Student: The target is a type II toxin-antitoxin system RelE/ParE family toxin from Phenylobacterium sp.

Target sequence: MVRSVSRYSEIVILSWGNDDAKAVFEGRSPRAVPTMILKRARRILAQLNAAAVIGDMGSPPGNMLHKLKGTNTWAVRVNEQHRVTLQWTDEGPEEVRLGDYH

Starting antibody Fv: VH: EVQLVQSGAEVKKPGESLKISCRGSGYSLDYYYTGWVRQMPGKGLEWMGIIYLRRDIIRYSPSFQGQVTISADKSINTAYLQWSSLKASDTAMYYCARDDDDDGGFAADFDYWGQGTLVTVSS VL: DIQMTQSPSSLSASVGDRVTITCRASQSIGILLNWYQQKPGKTPKLLIYAARFRDSGVPSRFSGSGSGTDFTLTISSLQPEDFATYYCQQQYGRRLYSFGQGTKVEIK

Computed backbone of the complex, before any changes:
């Protein structure tokens, strides 16, 4: 058994690429993050923290999981303007970032 | 304000056709998934299918594939659920609901619901 | 197809009681589970998303927990307005977003 229910309540995200991602994950509402995306961003970050493999982030299909060309960076869609990006490592997700796509 | 307003209650006989409606206001139906949910008398919620016009997506639960037709008319911001030949077992409350994603990222978070349409099919 | 099984099917409780409702998925769904409340004669209302987060305006006495296959909705101190039927719903399936069969919470 790998990354089972015995790991709920542990933080498995290893590092944060910006303060906004950490704040939203911790249940806060940072000023720079529009209120209308908090629900989806919170779900995506919680889902990432529970993921056993990066492929877990492929559901629901609206996540539009993809790898950025020529990198180890993965992107998960929050909406048309916002996304979560991360480095998927053997030890777990690192440099987790919530930001404007453009 | 976001609202979904459904057509009124229907009393029908077996074999008759029926088309019920769900009109959205406060948003454009083109940019959101609209789902249909059945609730038989005294029973739980059953997901029937979804429609998303912007990408021409219509998907049905396997239990409802071929049993109903989901459609929409974007010019009047309305989704539809339709039977070609009703059965007594179609007696139920039917809800439409909007997914919470405003740009095509379906999440199945149904946080806006129509008031329901009661369909009664009896001899 | 992902089957969602709730227990109990119904329960009777008094105002002030702690109420626990469970939902089991036929396969792992991570945290992709919602809880809905439906009062008699009313439309369903989203309470909890992603297994544990309260939707806007939902009282703090409602909490969700779990991941994988086993999930719990807890009402810490039951209020008169909480007598309703509660449904879980999985969001993991690509085209199949099944509900549990419901748990009816009744006044004792």
């Amino acid at each position: 058994m790998v990354r089972s229910v015995s790991r709920y309540s542990e933080i498995v995200i290893l590092s944060w690429g910006n303060d906004d991602a950490k704040a939203v994950f911790e249940g806060r509402s940072p000023r720079a993050v529009p209120t209308m995306i908090l629900k989806r961003a919170r779900r995506i970050l919680a889902q990432l923290n529970a993921a056993a493999v990066i492929g877990d982030m492929g559901s629901p299909p609206g996540n539009m999981l993809h790898k950025l060309k020529g990198t180890n960076t993965w992107a998960v869609r929050v909406n048309e303007q916002h996304r979560v990006t991360l480095q998927w490592t053997d030890e777990g997700p690192e440099e987790v970032r919530l930001g404007d796509y453009h | 304000e976001v609202q979904l307003v459904q057509s009124g209650a229907e009393v029908k006989k077996p074999g008759e056709s029926l088309k019920i409606s769900c009109r959205g206001s406060g948003y454009s139906l083109d940019y959101y998934y609209t789902g249909w949910v059945r609730q038989m008398p005294g029973k739980g919620l059953e997901w029937m299918g979804i429609i998303y016009l912007r990408r021409d997506i219509i998907r049905y639960s396997p239990s409802f594939q071929g049993q109903v037709t989901i459609s929409a008319d974007k010019s009047i911001n309305t989704a539809y659920l339709q039977w070609s030949s009703l059965k007594a077992s179609d007696t139920a409350m039917y809800y439409c609901a909007r997914d919470d994603d405003d740009d095509g990222g379906f999440a199945a978070d149904f946080d806006y619901w129509g008031q329901g349409t009661l369909v009664t099919v009896s001899s | 197809d992902i089957q969602m099984t709730q227990s109990p099917s119904s329960l009777s409780a008094s105002v002030g009681d702690r109420v626990t409702i469970t939902c089991r998925a036929s396969q792992s769904i991570g945290i992709l589970l919602n809880w809905y409340q439906q009062k008699p004669g009313k439309t369903p209302k989203l309470l909890i998303y992603a297994a544990r987060f309260r939707d806007s305006g939902v009282p703090s006495r409602f909490s969700g927990s779990g991941s994988g296959t086993d999930f719990t909705l807890t009402i810490s101190s039951l209020q008169p307005e909480d007598f309703a039927t509660y449904y879980c719903q999985q969001q993991y399936g690509r085209r199949l977003y099944s509900f549990g069969q419901g748990t009816k919470v009744e006044i004792k």

Every structure and outcome here is a model's prediction, not an experimental result.

The first design is HC R54E/D103N with LC L32F, numbering each chain sequentially and marking binder residues HC (heavy) or LC (light). HC Arg54 grazes target Glu80, HC Asp103 pairs with Arg77 and touches Asn79 and Glu80, and LC Leu32 contacts Arg43, Gln47, Ser59 and Pro60. Would this be a step backward?

Tutor: Yes, predicted binding worsens, so the starting design remains the current lead. The variant cannot be placed reliably. A lost salt bridge or crowding by the new ring could be responsible.

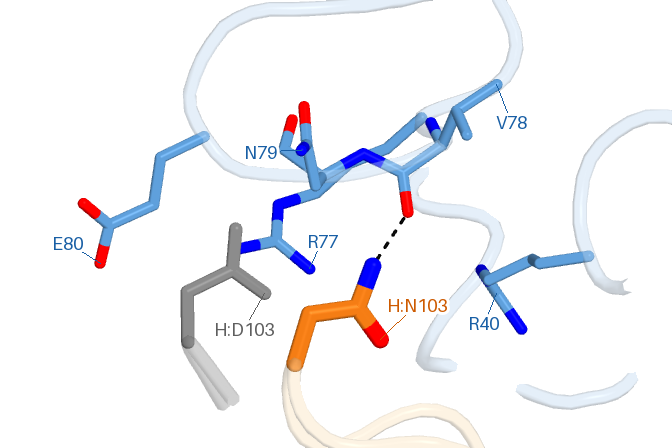
HC D103N near target Arg40, Arg77 and Glu80, with the old side chain gray, the new orange and target residues blue. In every panel, a dashed line is a polar contact in that particular model; the text goes by what most predictions agree on, which may be fewer bonds.

Student: In HC D109N with LC L32F, the aspartate being replaced rests against Lys39, and the leucine has those same four neighbors. Which direction does affinity move?

Tutor: Sharply downward in the prediction, again without a dependable pose. Both setbacks share LC L32F, hinting that a ring fits poorly there, though that edit is not isolated.

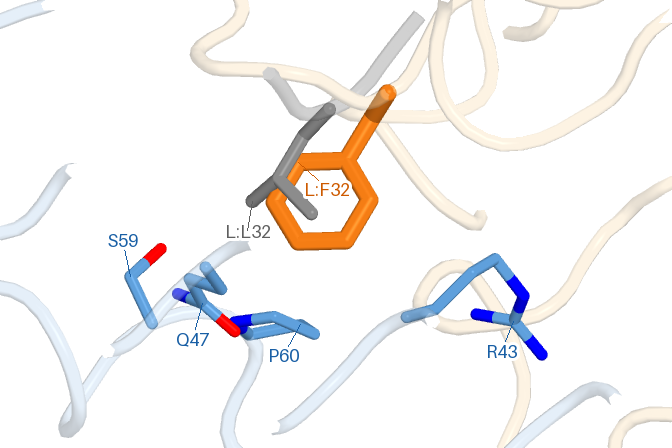
LC L32F among target Arg43, Gln47, Ser59 and Pro60.

Student: LC Ile31 touches Ala46 and Gln47, while LC Gly30 and Arg95 make no lasting contact. True or false: LC G30S/I31V/R95A would outperform the current lead.

Tutor: True, it is predicted to, and all three edits carry forward. Valine keeps both contacts, serine brushes Gln47 and Ala50, and alanine stays clear, while a few contacts elsewhere disappear. The contacts offer no clear explanation, but shedding a positive charge may suit this basic site.

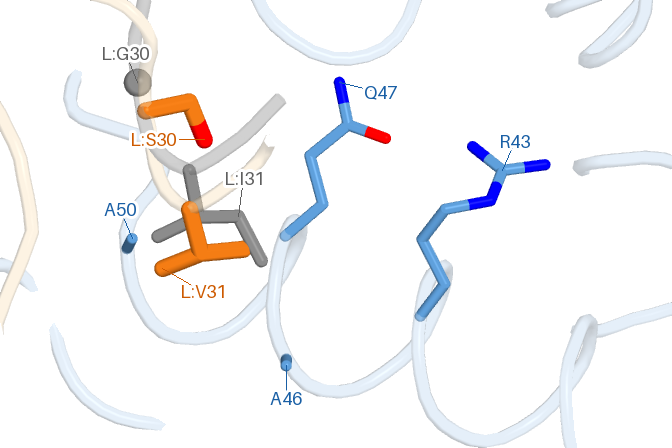
LC G30S/I31V beside target Ala46, Gln47 and Ala50.

Student: In CDR-H3, HC Gly105 grazes Gly62, HC Ala108 has no stable partner, and HC Asp111 just reaches Lys39. Is HC G105D/A108D/D111E better, worse or the same?

Tutor: Better, by prediction, and it becomes the current lead. HC Asp105 touches Gly62 and forms a salt bridge with Arg77, HC Asp108 pairs with Arg40 and Arg43, and the longer HC Glu111 pairs with Lys39. Together they probably complement the target's positive charges more fully.

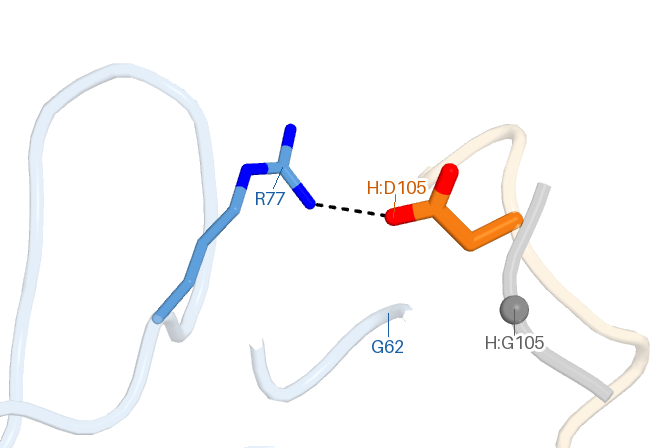
HC G105D with target Gly62 and Arg77.

Student: HC Asp100 pairs with Lys39, and LC Phe53 in CDR-L2 lies against Phe25, Gly27 and Arg42. Would HC D100Y with LC F53Q set the binder back?

Tutor: Yes, modelled binding worsens greatly. Tyrosine still touches Lys39 but cannot form the salt bridge, and glutamine only skims Arg42. Both the charge pair and the aromatic packing may matter.

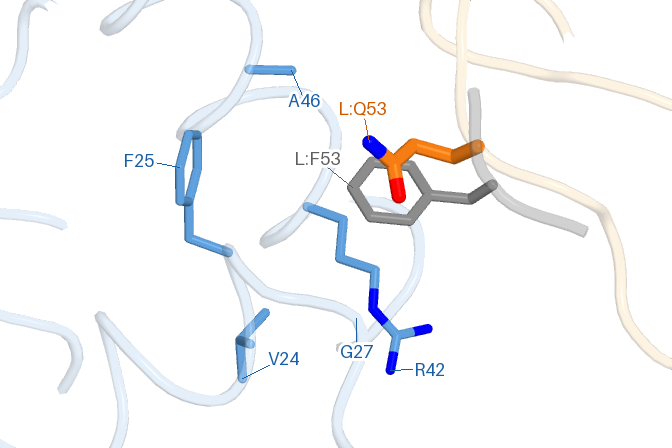
LC F53Q near target Phe25, Gly27 and Arg42.

Student: LC F53I/R94N replaces that same ring and an arginine resting on Pro61. Which way does affinity go?

Tutor: Downward, as computed. Isoleucine retains only Arg42, and asparagine loses Pro61. The hydrogen bond from LC Tyr49 to Arg42 and the salt bridge from HC Asp103 to Arg40 also go. A branched side chain may cover this patch less well than a flat ring.

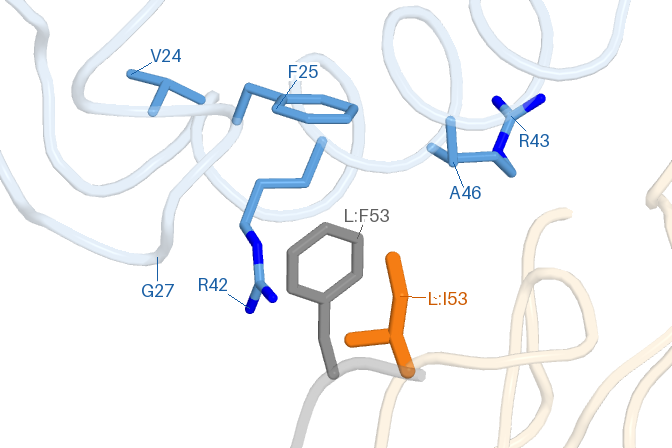
LC F53I near target Phe25, Gly27 and Arg42.

Student: LC Tyr49, in the framework, touches Lys39 and Arg42 and hydrogen-bonds to the latter. LC Tyr92 sits against Ser59. True or false: LC Y49R/Y92I would beat the current lead.

Tutor: False, it is expected to fall far short. Arginine puts positive charge beside Lys39, which loses its salt bridge to LC Asp55, and isoleucine leaves Ser59. Repulsion and lost packing are plausible causes.

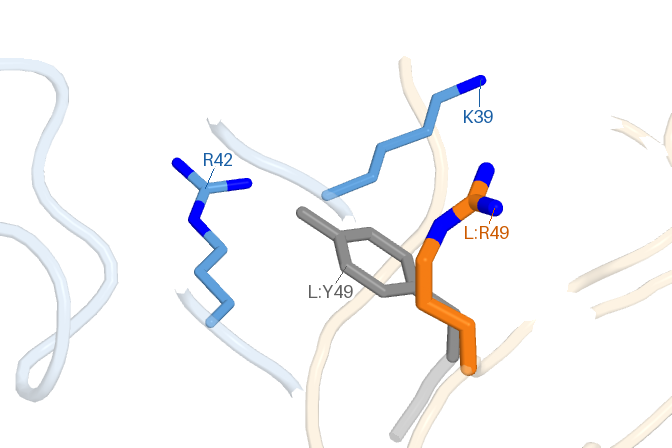
LC Y49R beside target Lys39 and Arg42.

Student: LC Ser30 brushes Gln47, LC Val31 contacts Ala46 and Gln47, and LC Arg94 meets Pro61. Is LC S30I/V31A/R94K better, worse or the same?

Tutor: About the same in predicted binding, so the current lead stays. Isoleucine reaches Gln47, Ala50 and Asp56, alanine keeps only Ala46, and lysine loses Pro61. The gains and losses may cancel.

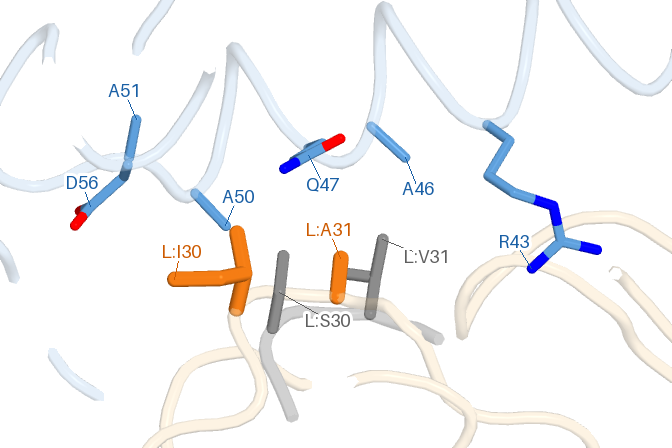
LC S30I/V31A with target Ala46, Gln47, Ala50 and Asp56.

Student: HC Asp103 pairs with Arg40 and Arg77, while LC Tyr49 and Phe53 both contact Arg42. Would HC D103V with LC Y49F/F53V be a step backward?

Tutor: Yes, a large one in the prediction, and the binder shifts position. HC Val103 touches Arg40 without either salt bridge, LC Phe49 keeps packing but lacks the hydrogen-bonding hydroxyl, and LC Val53 merely grazes Ala46. Any of these losses could contribute.

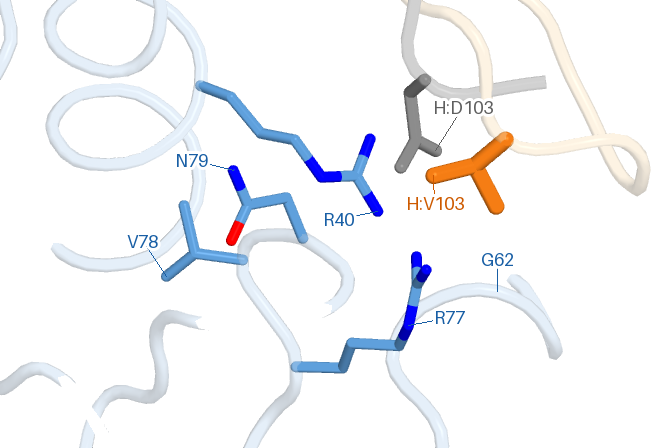
HC D103V near target Arg40, Arg77 and Asn79.

Student: HC Asp109 now pairs with Lys39, and LC Arg52 leans on Phe25, hydrogen-bonding to its backbone. Where does affinity move with HC D109P and LC R52Q?

Tutor: Upward, as modelled, and this becomes the current lead. Proline rests against Lys39, glutamine lightly touches Phe25 and Ala46, and LC Phe53 trades Gly27 for Ala46. With a salt bridge and hydrogen bond gone, contacts do not explain the gain. Proline might stiffen the loop, or losing arginine might ease repulsion.

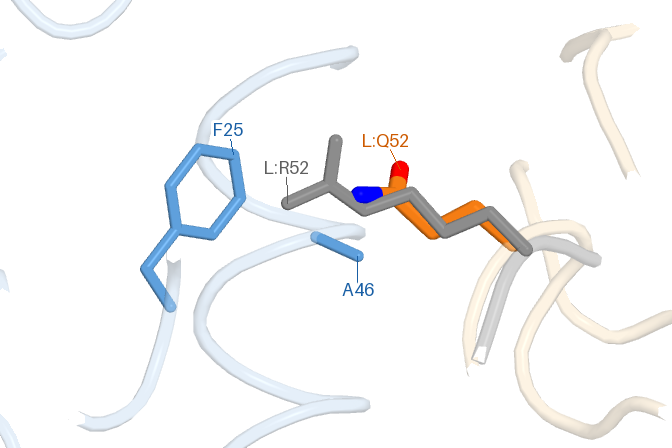
LC R52Q with target Phe25 and Ala46.

Student: HC Phe106 only skims Pro60, as LC Ser30 does Gln47. True or false: HC F106L with LC S30R would outperform the current lead.

Tutor: False, its predicted binding is far weaker. Arginine gains a salt bridge to Asp56, but leucine finds no partner, HC Pro109 leaves Lys39, and LC Tyr92 leaves Ser59. One new charge pair apparently cannot offset the disturbance elsewhere.

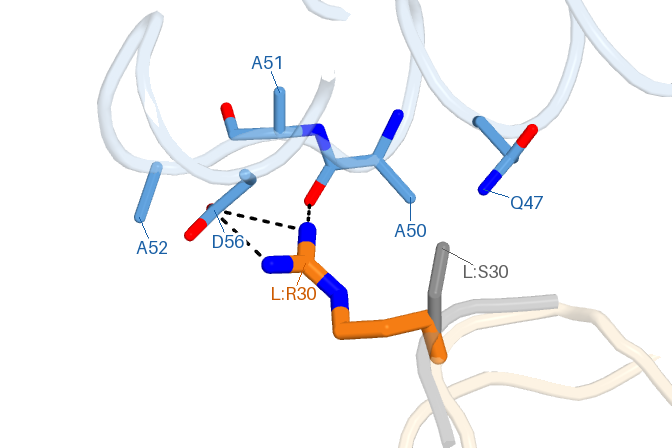
LC S30R near target Gln47, Ala50 and Asp56.

Student: HC Asp108 pairs with Arg40, LC Ser30 grazes Gln47, and LC Phe53 covers Phe25, Arg42 and Ala46. How does HC D108K with LC S30T/F53Y compare: better, worse or the same?

Tutor: Far worse, as computed. Threonine contacts Gln47, and tyrosine keeps the ring's contacts while adding Gly27 and a hydrogen bond to the Phe25 backbone. Lysine, however, loses Arg40. The charge reversal is the likeliest culprit, though the edits are not separated.

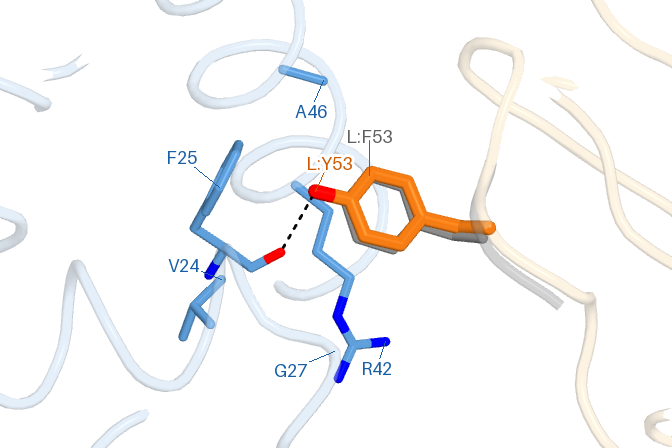
LC F53Y among target Phe25, Gly27, Arg42 and Ala46.

Student: HC Asp105 now pairs with Arg40 and Arg43, and LC Tyr49 still contacts Lys39 and Arg42. Would HC D105G with LC Y49E lose ground?

Tutor: Yes, expected binding drops steeply, and the pose moves. Glycine hardly reaches Arg40, and glutamate forms a salt bridge with Lys39 but gives up Arg42. Matching charge may be no substitute for the tyrosine, and glycine could also loosen the loop.

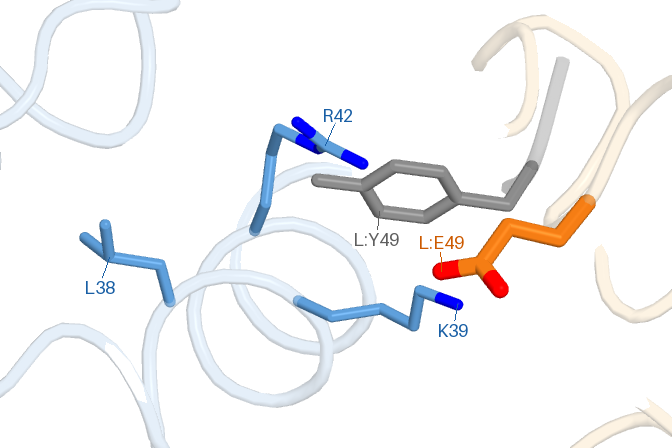
LC Y49E beside target Leu38, Lys39 and Arg42.

Student: HC R54K/D105W with LC R94S replaces that same aspartate, plus HC Arg54, now out of contact, and LC Arg94 on Pro61. Which direction does affinity take?

Tutor: Predicted affinity stays roughly put, and so does the current lead. Lysine and serine make no lasting contact, but tryptophan settles against Met64 and Arg77, and HC Phe106 gains Arg43 and Pro60. New packing may compensate for the missing salt bridges.

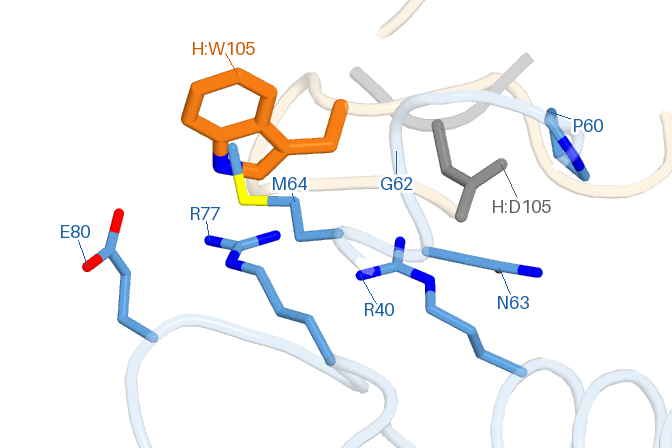
HC D105W near target Arg40, Met64 and Arg77.

Student: HC Asp103 pairs with Arg40 and Arg77, HC Asp108 with Arg40, and LC Phe53 covers Phe25, Arg42 and Ala46. True or false: HC D103E/D108N with LC F53V would beat the current lead.

Tutor: False, it is predicted to trail badly. Glutamate keeps the Arg77 salt bridge and touches Arg40 and Asn79, but neither HC position retains its charge pair with Arg40. Valine contacts only Arg42, which LC Tyr49 releases. Weaker charge pairing and reduced packing probably combine.

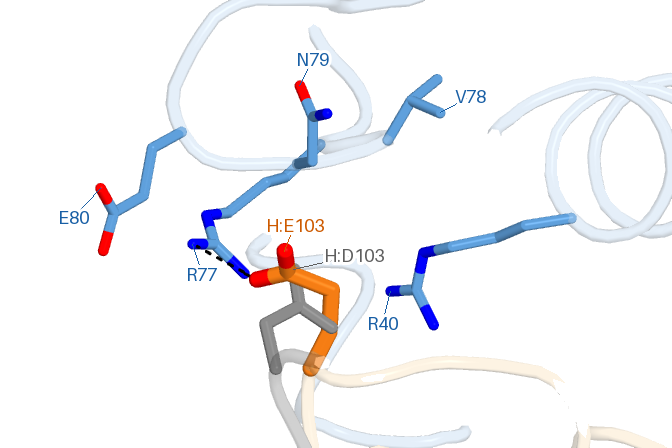
HC D103E with target Arg40, Arg77 and Asn79.

Student: LC Val31 sits against Ala46 and Gln47, LC Phe53 covers the same patch as before, and LC Asp55 pairs with Lys39. Is LC V31R/F53M/D55E better, worse or the same?

Tutor: Far worse by prediction, with no reliable placement from which to read contacts. Arginine may be too bulky and positive against this helix, and losing the ring could add to the cost.

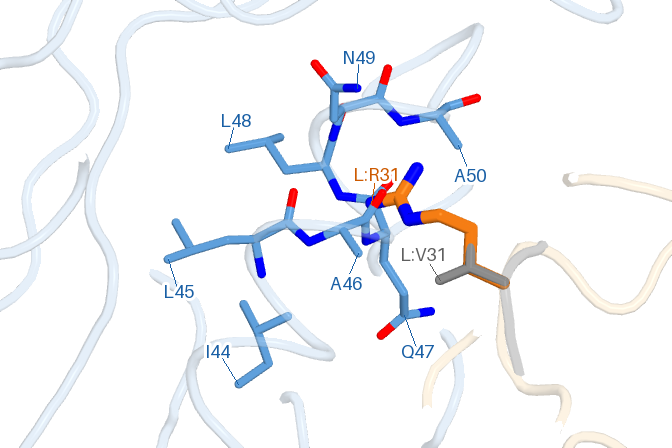
LC V31R, overlaid on the earlier design's pose, near target Ala46, Gln47 and Ala50.

Student: Which design comes out best overall?

Tutor: The one carrying HC G105D/A108D/D109P/D111E and LC G30S/I31V/R52Q/R95A. It is predicted to bind far better than the start, with a confidently modelled interface.

Final sequence: VH: EVQLVQSGAEVKKPGESLKISCRGSGYSLDYYYTGWVRQMPGKGLEWMGIIYLRRDIIRYSPSFQGQVTISADKSINTAYLQWSSLKASDTAMYYCARDDDDDGDFADPFEYWGQGTLVTVSS VL: DIQMTQSPSSLSASVGDRVTITCRASQSISVLLNWYQQKPGKTPKLLIYAAQFRDSGVPSRFSGSGSGTDFTLTISSLQPEDFATYYCQQQYGRALYSFGQGTKVEIK

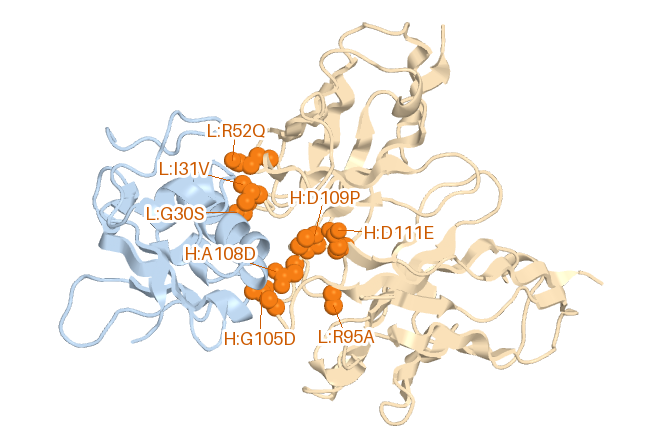
The whole final complex, with the target pale blue, the binder pale orange and side chains that differ from the start as orange spheres.

Student: What does this target want from a binder?

Tutor: The predictions favor an acidic CDR-H3 facing its basic residues. HC Asp100 and Glu111, helped by LC Asp55, pair with target Lys39. HC Asp101, Asp103, Asp105 and Asp108 surround target Arg40, with further salt bridges to Arg43 and Arg77. Not every position needs an acid: proline suits HC 109, and tryptophan at HC 105 appears in a design that ties.

On the light chain, they favor shape and packing: tyrosine at LC 49 to hydrogen-bond with target Arg42, an aromatic ring at LC 53 over Phe25 and Arg42, and modest aliphatic side chains at LC 31 and 32 against the helix.

They disfavor designs that add positive charge at HC 108 or LC 30, 31 or 49, remove the acids at HC 100 or 103, enlarge LC Leu32, or lose the rings at LC 49 or 53. Because the edits come in groups, each single-position preference remains an inference.